# Nanobody edits against an RloB domain-containing protein

Target, an RloB domain-containing protein from Gammaproteobacteria: MTKRKPPKAKLTALIVGEGSHDKAFLNHMKSIYDGRETGQKVTVDSADGGSPSDIIKSTIRKRHHADFDRRYILMDSDVGISHKDRKRAKSAGIELIISTPVCLEGMLLEIIGEAAFGTNQACKDALHPLLSGRPTMAKSYTEKFTKPILDGSAKSQIITLRNAIGNMKAK

Starting nanobody, numbered sequentially along the chain: QVQLVESGGGLVQPGRSLRLSCAASGYPISSFSMAWYRQAPGKQRELVASISILGRIKYADSVKGRFTISRDNGKNTVYLQMNSLKPEDTAVYYCNVGVGAYWGQGTQVTVSS

Folding the sequences together gives this model.
Amino acid sequence: MTKRKPPKAKLTALIVGEGSHDKAFLNHMKSIYDGRETGQKVTVDSADGGSPSDIIKSTIRKRHHADFDRRYILMDSDVGISHKDRKRAKSAGIELIISTPVCLEGMLLEIIGEAAFGTNQACKDALHPLLSGRPTMAKSYTEKFTKPILDGSAKSQIITLRNAIGNMKAK
Amino acid sequence: QVQLVESGGGLVQPGRSLRLSCAASGYPISSFSMAWYRQAPGKQRELVASISILGRIKYADSVKGRFTISRDNGKNTVYLQMNSLKPEDTAVYYCNVGVGAYWGQGTQVTVSS
Repeated sequence: MTKRKPPKAKLTALIVGEGSHDKAFLNHMKSIYDGRETGQKVTVDSADGGSPSDIIKSTIRKRHHADFDRRYILMDSDVGISHKDRKRAKSAGIELIISTPVCLEGMLLEIIGEAAFGTNQACKDALHPLLSGRPTMAKSYTEKFTKPILDGSAKSQIITLRNAIGNMKAK
Repeated sequence: QVQLVESGGGLVQPGRSLRLSCAASGYPISSFSMAWYRQAPGKQRELVASISILGRIKYADSVKGRFTISRDNGKNTVYLQMNSLKPEDTAVYYCNVGVGAYWGQGTQVTVSS
């Protein structure tokens, strides 16, 4: 007999950022969309670095008290993600969310109406001064990445993340 | 909470000018990208002009060289200077802040002889 969860148990979701900046932004989104009315528990974590394969492997291994019902990874562009790695993630029930254009900071620039730049470092140099504090702190994203801005974003990554965190069906 | 009030619309003859204003309250406009959109009867709302937090400006091709977006952070106001107006510029013009997050009520611009 396979292990069975009770029908009334809260859903559990894991969202893993590639690095500490990803985790900070994800925690900011969690502060907006996660709440007692969602019917789920959301855990935000970060990878220890490494290749896309390493991040996928480490995400598969993450458990707190039990297996997660849903798993997501937010990572920079799809350069270096093989068909094998995508297949491994799919088999493990992981949805990959690729920050476009360029990186997390490029995506965030476009969300607030700026153009992304051609490199990770150029995007960071443009975005980080616009934050109200250090990019590793969730509070730093509060002023620019408001609920109305995130609710209105047409970025597929943000639509996926807000629906995942808020336990909402995609429409 | 951001509130936006557009003004400066009206009825003008072709070739004339209007200046639209969007007064914001609740948040400094320097913290957000700002845009003007317009919607003519039976058409979808379209971008007219935008100015980003970093000062990058975009215009729709149909208005380039005729319209100028600007902002005055001290007055917390965004402007659209509309020169050489044409009948096809007839629309309700909307102020937008934060890439669609906050909208004004709209101001009517009618260009007709």

All structures and effects on binding described here came from computation, not experiment.

## M34T and V99P

M34T with V99P was predicted to make the binder stickier toward the target. In CDR3, V99 had touched only target I112, whereas proline also reached I111 and G113, perhaps because its ring shaped the loop against this helix end. Binder R56 gained a salt bridge to target E114. Position 34 in CDR1 made no lasting contact as either residue. Both edits were kept.

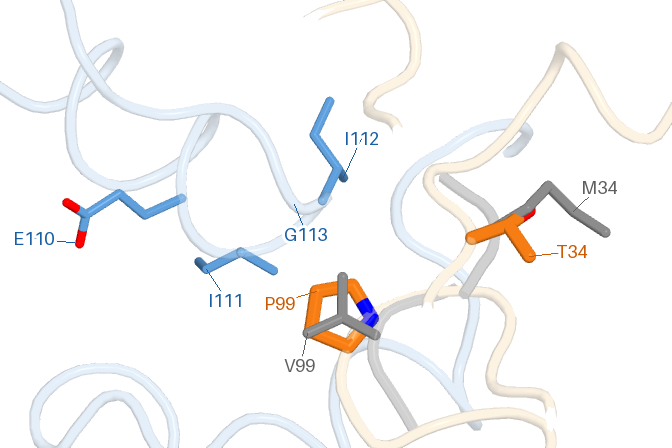
V99P and M34T are shown with target I111, I112 and G113, with old side chains gray, new ones orange and target residues blue. These views use one predicted model apiece and draw its polar contacts as dashes; the text counts only contacts that most of the models share.

## Y27M and Y102W

Predicted affinity after Y27M and Y102W stood above that of the best design so far. At CDR3 position 102, tryptophan gave up tyrosine's hydrogen bond to target T146 but stayed against P148, a proline its broader ring may cover better. Binder F32 picked up T146, while R56 lost its salt bridge. Position 27 in CDR1 remained off the interface. Both edits were carried forward.

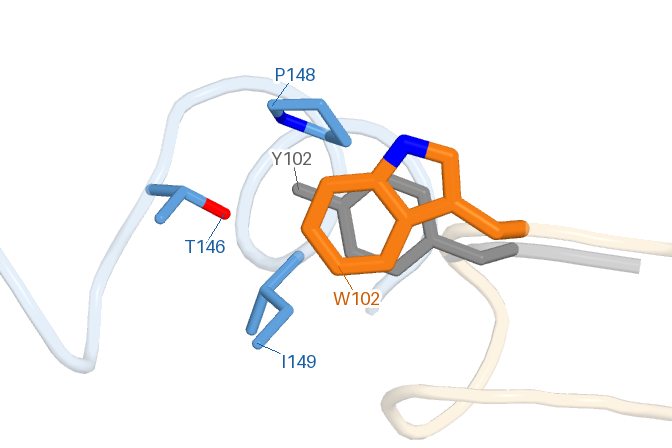
Y102W is shown with target T146, P148 and I149.

## I53V and W102Y

Together, I53V and W102Y compromised the modelled affinity. In CDR2, the shorter valine kept the backbone hydrogen bond to target E114 but traded I112 and K144 for L130. Tyrosine touched P148 without recovering its bond to T146. Reduced nonpolar coverage at either position could explain the loss.

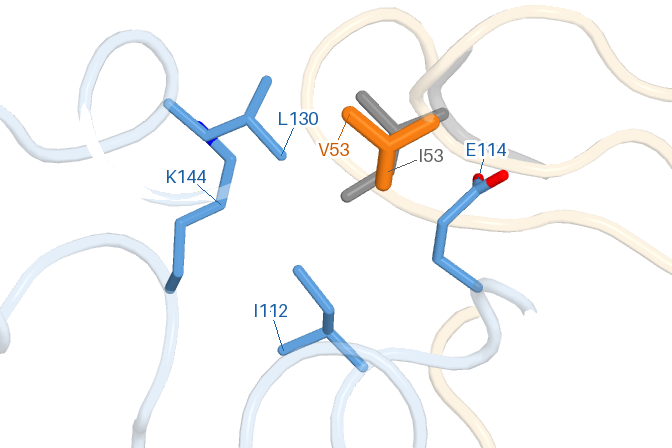
I53V is shown with target I112, E114, L130 and K144.

## P99L and G100S

With P99L and G100S, binding was expected to fall far below that of the best design so far. Leucine retained proline's contacts with target I112 and G113, and serine added a hydrogen bond to the backbone of G152, which glycine had only grazed. The contacts did not explain the drop; CDR3 may depend on the backbone shapes that proline and glycine allow.

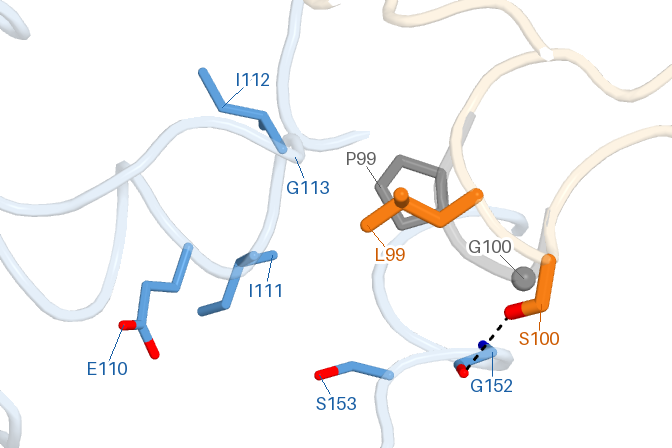
P99L and G100S are shown with target I112, G113 and G152.

## F32A and S33M

The computed effect of F32A and S33M on binding was strongly detrimental. In CDR1, the F32 ring had rested on target T146 and I149, and alanine reached neither. Methionine lay more firmly against target G113 than serine had, but this probably could not replace the lost aromatic surface.

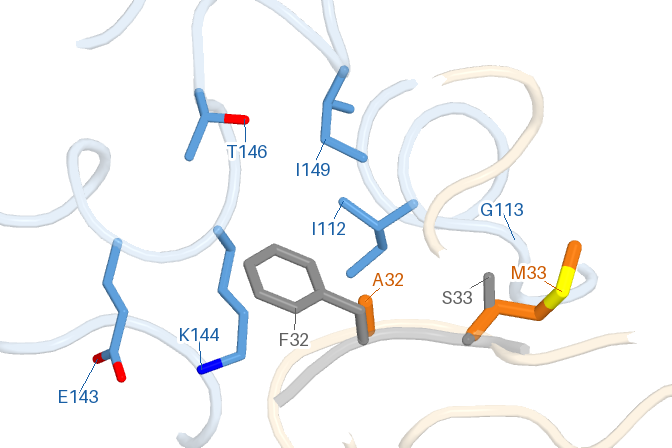
F32A and S33M are shown with target G113, T146 and I149.

## S31T and S52F

S31T and S52F rendered the binder far less sticky in the prediction. Threonine in CDR1 made fuller contact with target K144. In CDR2, however, phenylalanine merely leaned on target E114, where serine had formed a hydrogen bond. Placing a nonpolar ring beside that carboxylate was a plausible cost.

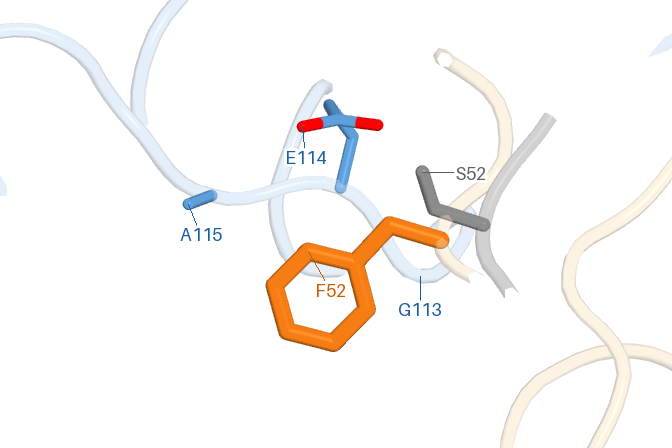
S52F is shown with target G113, E114 and A115.

## L54I and G100L

Modelled affinity after L54I and G100L lay far below that of the best design so far. No reliable binding pose emerged, so the new contacts were unknown. L54 had held target E114 through packing and a backbone hydrogen bond. G100 had sat beside target P148 and G152, where leucine may have lacked room.

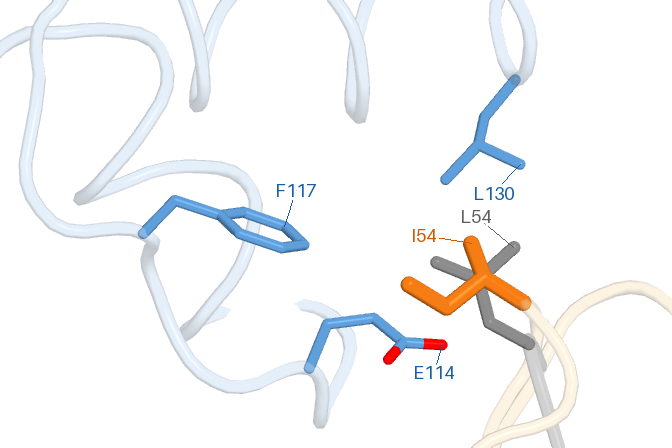
L54I is shown with target E114, F117 and L130.

## I53L and L54P

Introducing I53L and L54P severely weakened the predicted affinity, and the binder could not be placed with confidence. Both original residues had bonded to target E114 through their backbones. Proline has no amide hydrogen to donate, and leucine branches differently from isoleucine, so either could have disturbed this part of CDR2.

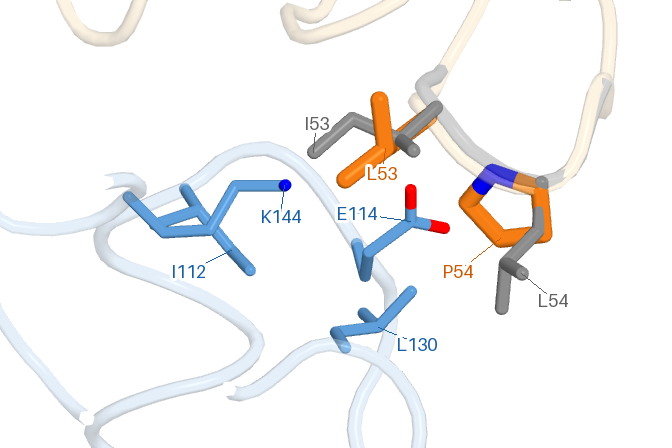
I53L and L54P, laid onto the earlier design's pose, are shown with target I112, E114 and K144.

## I53H and A101L

Binding was expected to decrease sharply with I53H and A101L, and the pose was again uncertain. Histidine put a polar ring where isoleucine had met target I112 and K144. In CDR3, leucine added bulk where alanine already reached target P148 and I149, possibly crowding that helix.

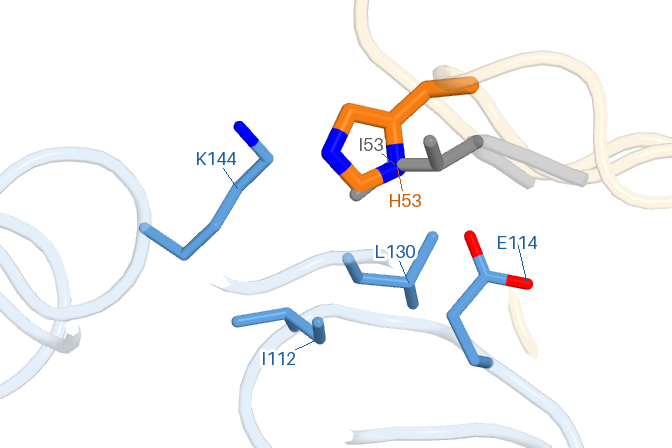
I53H is shown with target I112, E114, L130 and K144.

## P99V and W102Y

The modelled effect of P99V and W102Y, both returns to starting residues, was unfavorable. Valine kept target I112 but lost G113. Tyrosine regained its hydrogen bond to target T146, while binder F32 lost touch with that residue. This suggested that the proline, the tryptophan or both had contributed to the earlier gains.

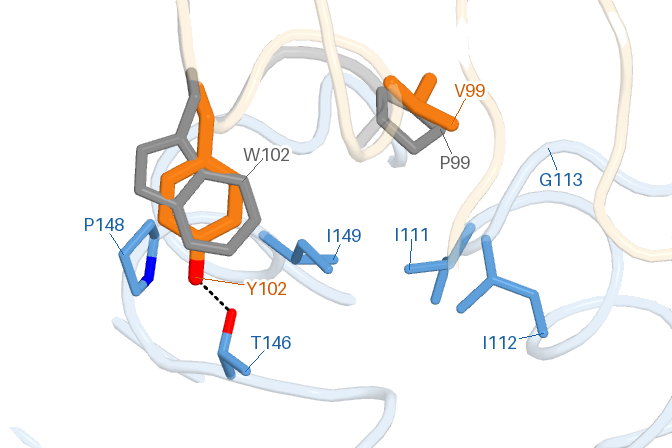
P99V and W102Y are shown with target I112, G113, T146 and P148.

## F32N and I53M

F32N with I53M was predicted to leave the binder much less sticky. The pose shifted, and the small, polar asparagine lost target T146 and only brushed I149. Methionine preserved isoleucine's contacts with target I112, K144 and E114, making the missing ring the likelier cause.

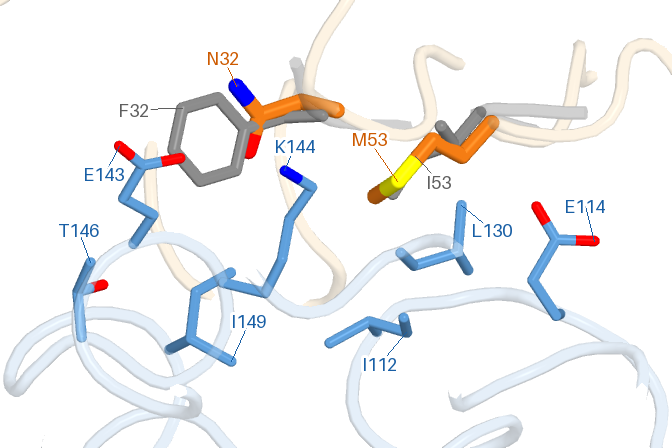
I53M and F32N are shown with target I112, K144, T146 and I149.

## F32S and P99S

Computed affinity after F32S and P99S stood far below that of the best design so far, with no dependable pose. Small hydroxyl side chains replaced the ring on target T146 and I149 and the ring on I112 and G113, presumably stripping nonpolar contact from two loops at once.

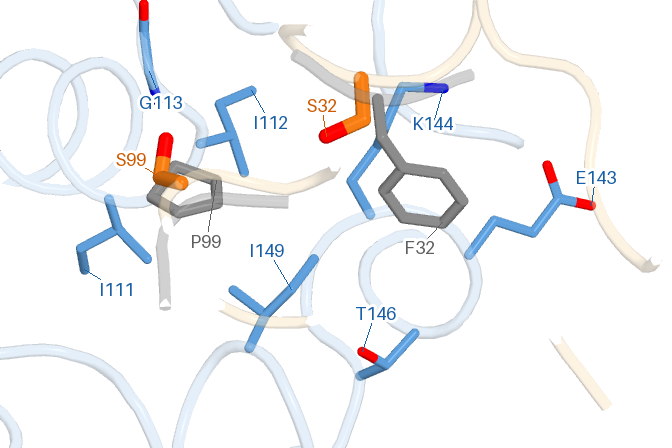
P99S and F32S are shown with target I112, G113, T146 and I149.

## S33R and L54V

The S33R and L54V pair improved the predicted affinity. Arginine lay against target G113, which serine had scarcely reached, but formed no salt bridge. Valine kept leucine's packing and backbone hydrogen bond with target E114, and binder I53 now packed against E114 too. A closer fit along this target loop may have been responsible. Both edits joined the best design so far.

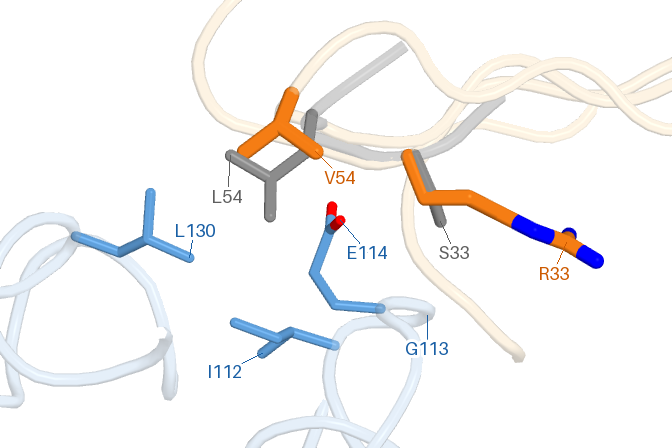
L54V and S33R are shown with target I112, G113 and E114.

## I53Q and P99A

With I53Q and P99A, binding was expected to drop steeply, and no pose could be trusted. Both original residues had touched target I112. A polar glutamine and a small alanine were probably poor partners for that hydrophobic side chain.

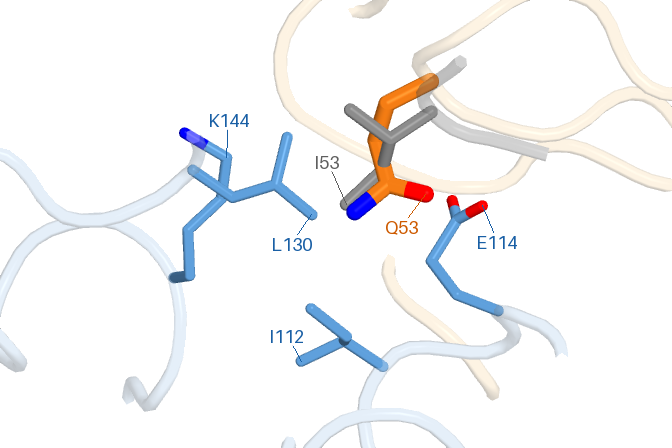
I53Q, laid onto the earlier design's pose, is shown with target I112, E114 and K144.

## F32Y and I53F

The predicted effect of F32Y and I53F was highly detrimental, and the binder's placement was unresolved. Tyrosine added a hydroxyl to the ring that had faced target T146 and I149, and phenylalanine enlarged the residue set among I112, E114 and K144. Either site may have been too tight.

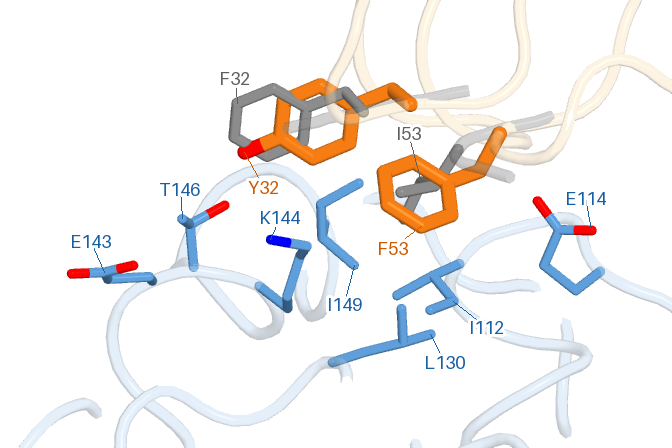
I53F and F32Y are shown with target I112, K144, T146 and I149.

## S52Y and A101V

S52Y and A101V made the modelled binder far less sticky. Tyrosine lay on target G113 and E114 without serine's hydrogen bond, and binder V54 lost its hold on E114 entirely. Valine at 101 kept alanine's contacts with target P148 and I149, so the disruption in CDR2 seemed the likelier cause.

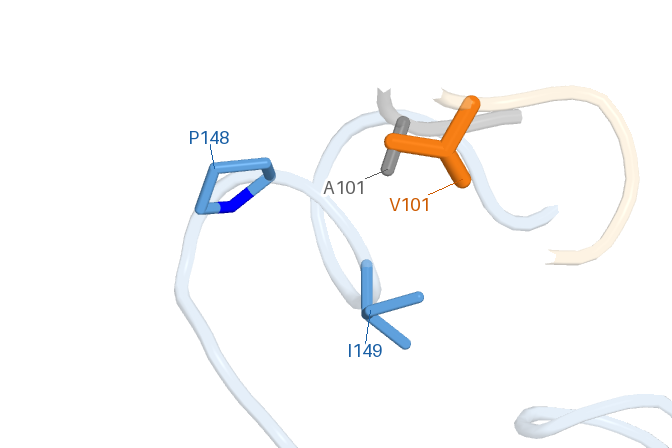
A101V is shown with target P148 and I149.

## V54L and P99A

Predicted affinity after V54L and P99A fell far below that of the best design so far. Leucine kept target E114 and added F117 and L130, binder R56 regained its salt bridge, and alanine still touched target I112. Binder I53 lost its packing on E114, but the contacts hardly explained so large a drop. Losing proline's constraint on CDR3 may have mattered.

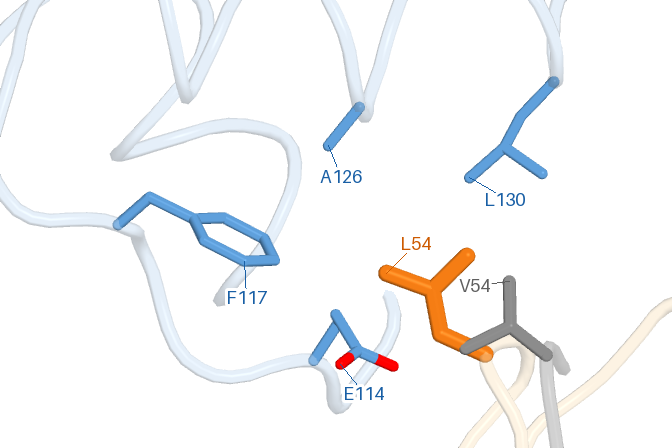
V54L is shown with target E114, F117 and L130.

## The final design and what the target favors

The best design overall carried Y27M, S33R, M34T, L54V, V99P and Y102W. It had a confidently modelled interface and was predicted to bind far better than the starting nanobody.

Final sequence: QVQLVESGGGLVQPGRSLRLSCAASGMPISSFRTAWYRQAPGKQRELVASISIVGRIKYADSVKGRFTISRDNGKNTVYLQMNSLKPEDTAVYYCNVGPGAWWGQGTQVTVSS

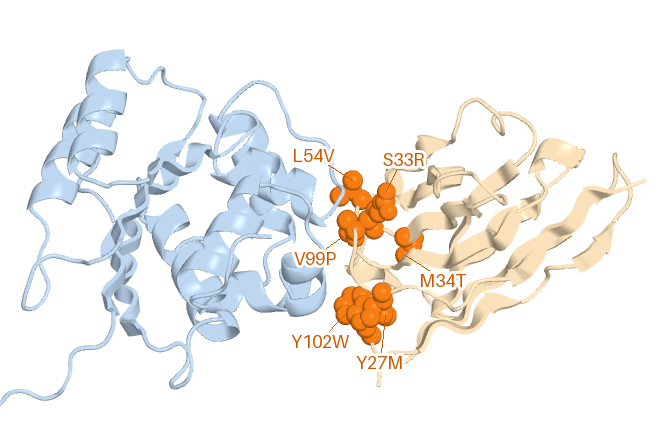
The final complex is shown with the target pale blue, the binder pale orange and side chains that differ from the start as orange spheres.

Edits came in pairs, so preferences at single positions remain inferences. Around target E114, the predictions favored a small hydrogen-bonding serine at binder position 52, with isoleucine at 53 and valine at 54 bonding through their backbones. Binder I53 and the rigid P99 supplied nonpolar cover for target I112, and the long R33 side chain lay on G113.

Around target T146, P148 and I149, they favored phenylalanine at binder position 32, a small alanine at 101 and a broad tryptophan at 102, with glycine retained at 100. Binder S31 added a hydrogen bond to target E143 and contact with K144.

The predictions argued against aromatic residues at 52, added bulk at 100 or 101, and replacing F32, I53 or P99, since every such variant fared worse. Extra polar contacts were no guarantee: the salt bridge from binder R56 to target E114 appeared in several weaker variants and was absent from the final design.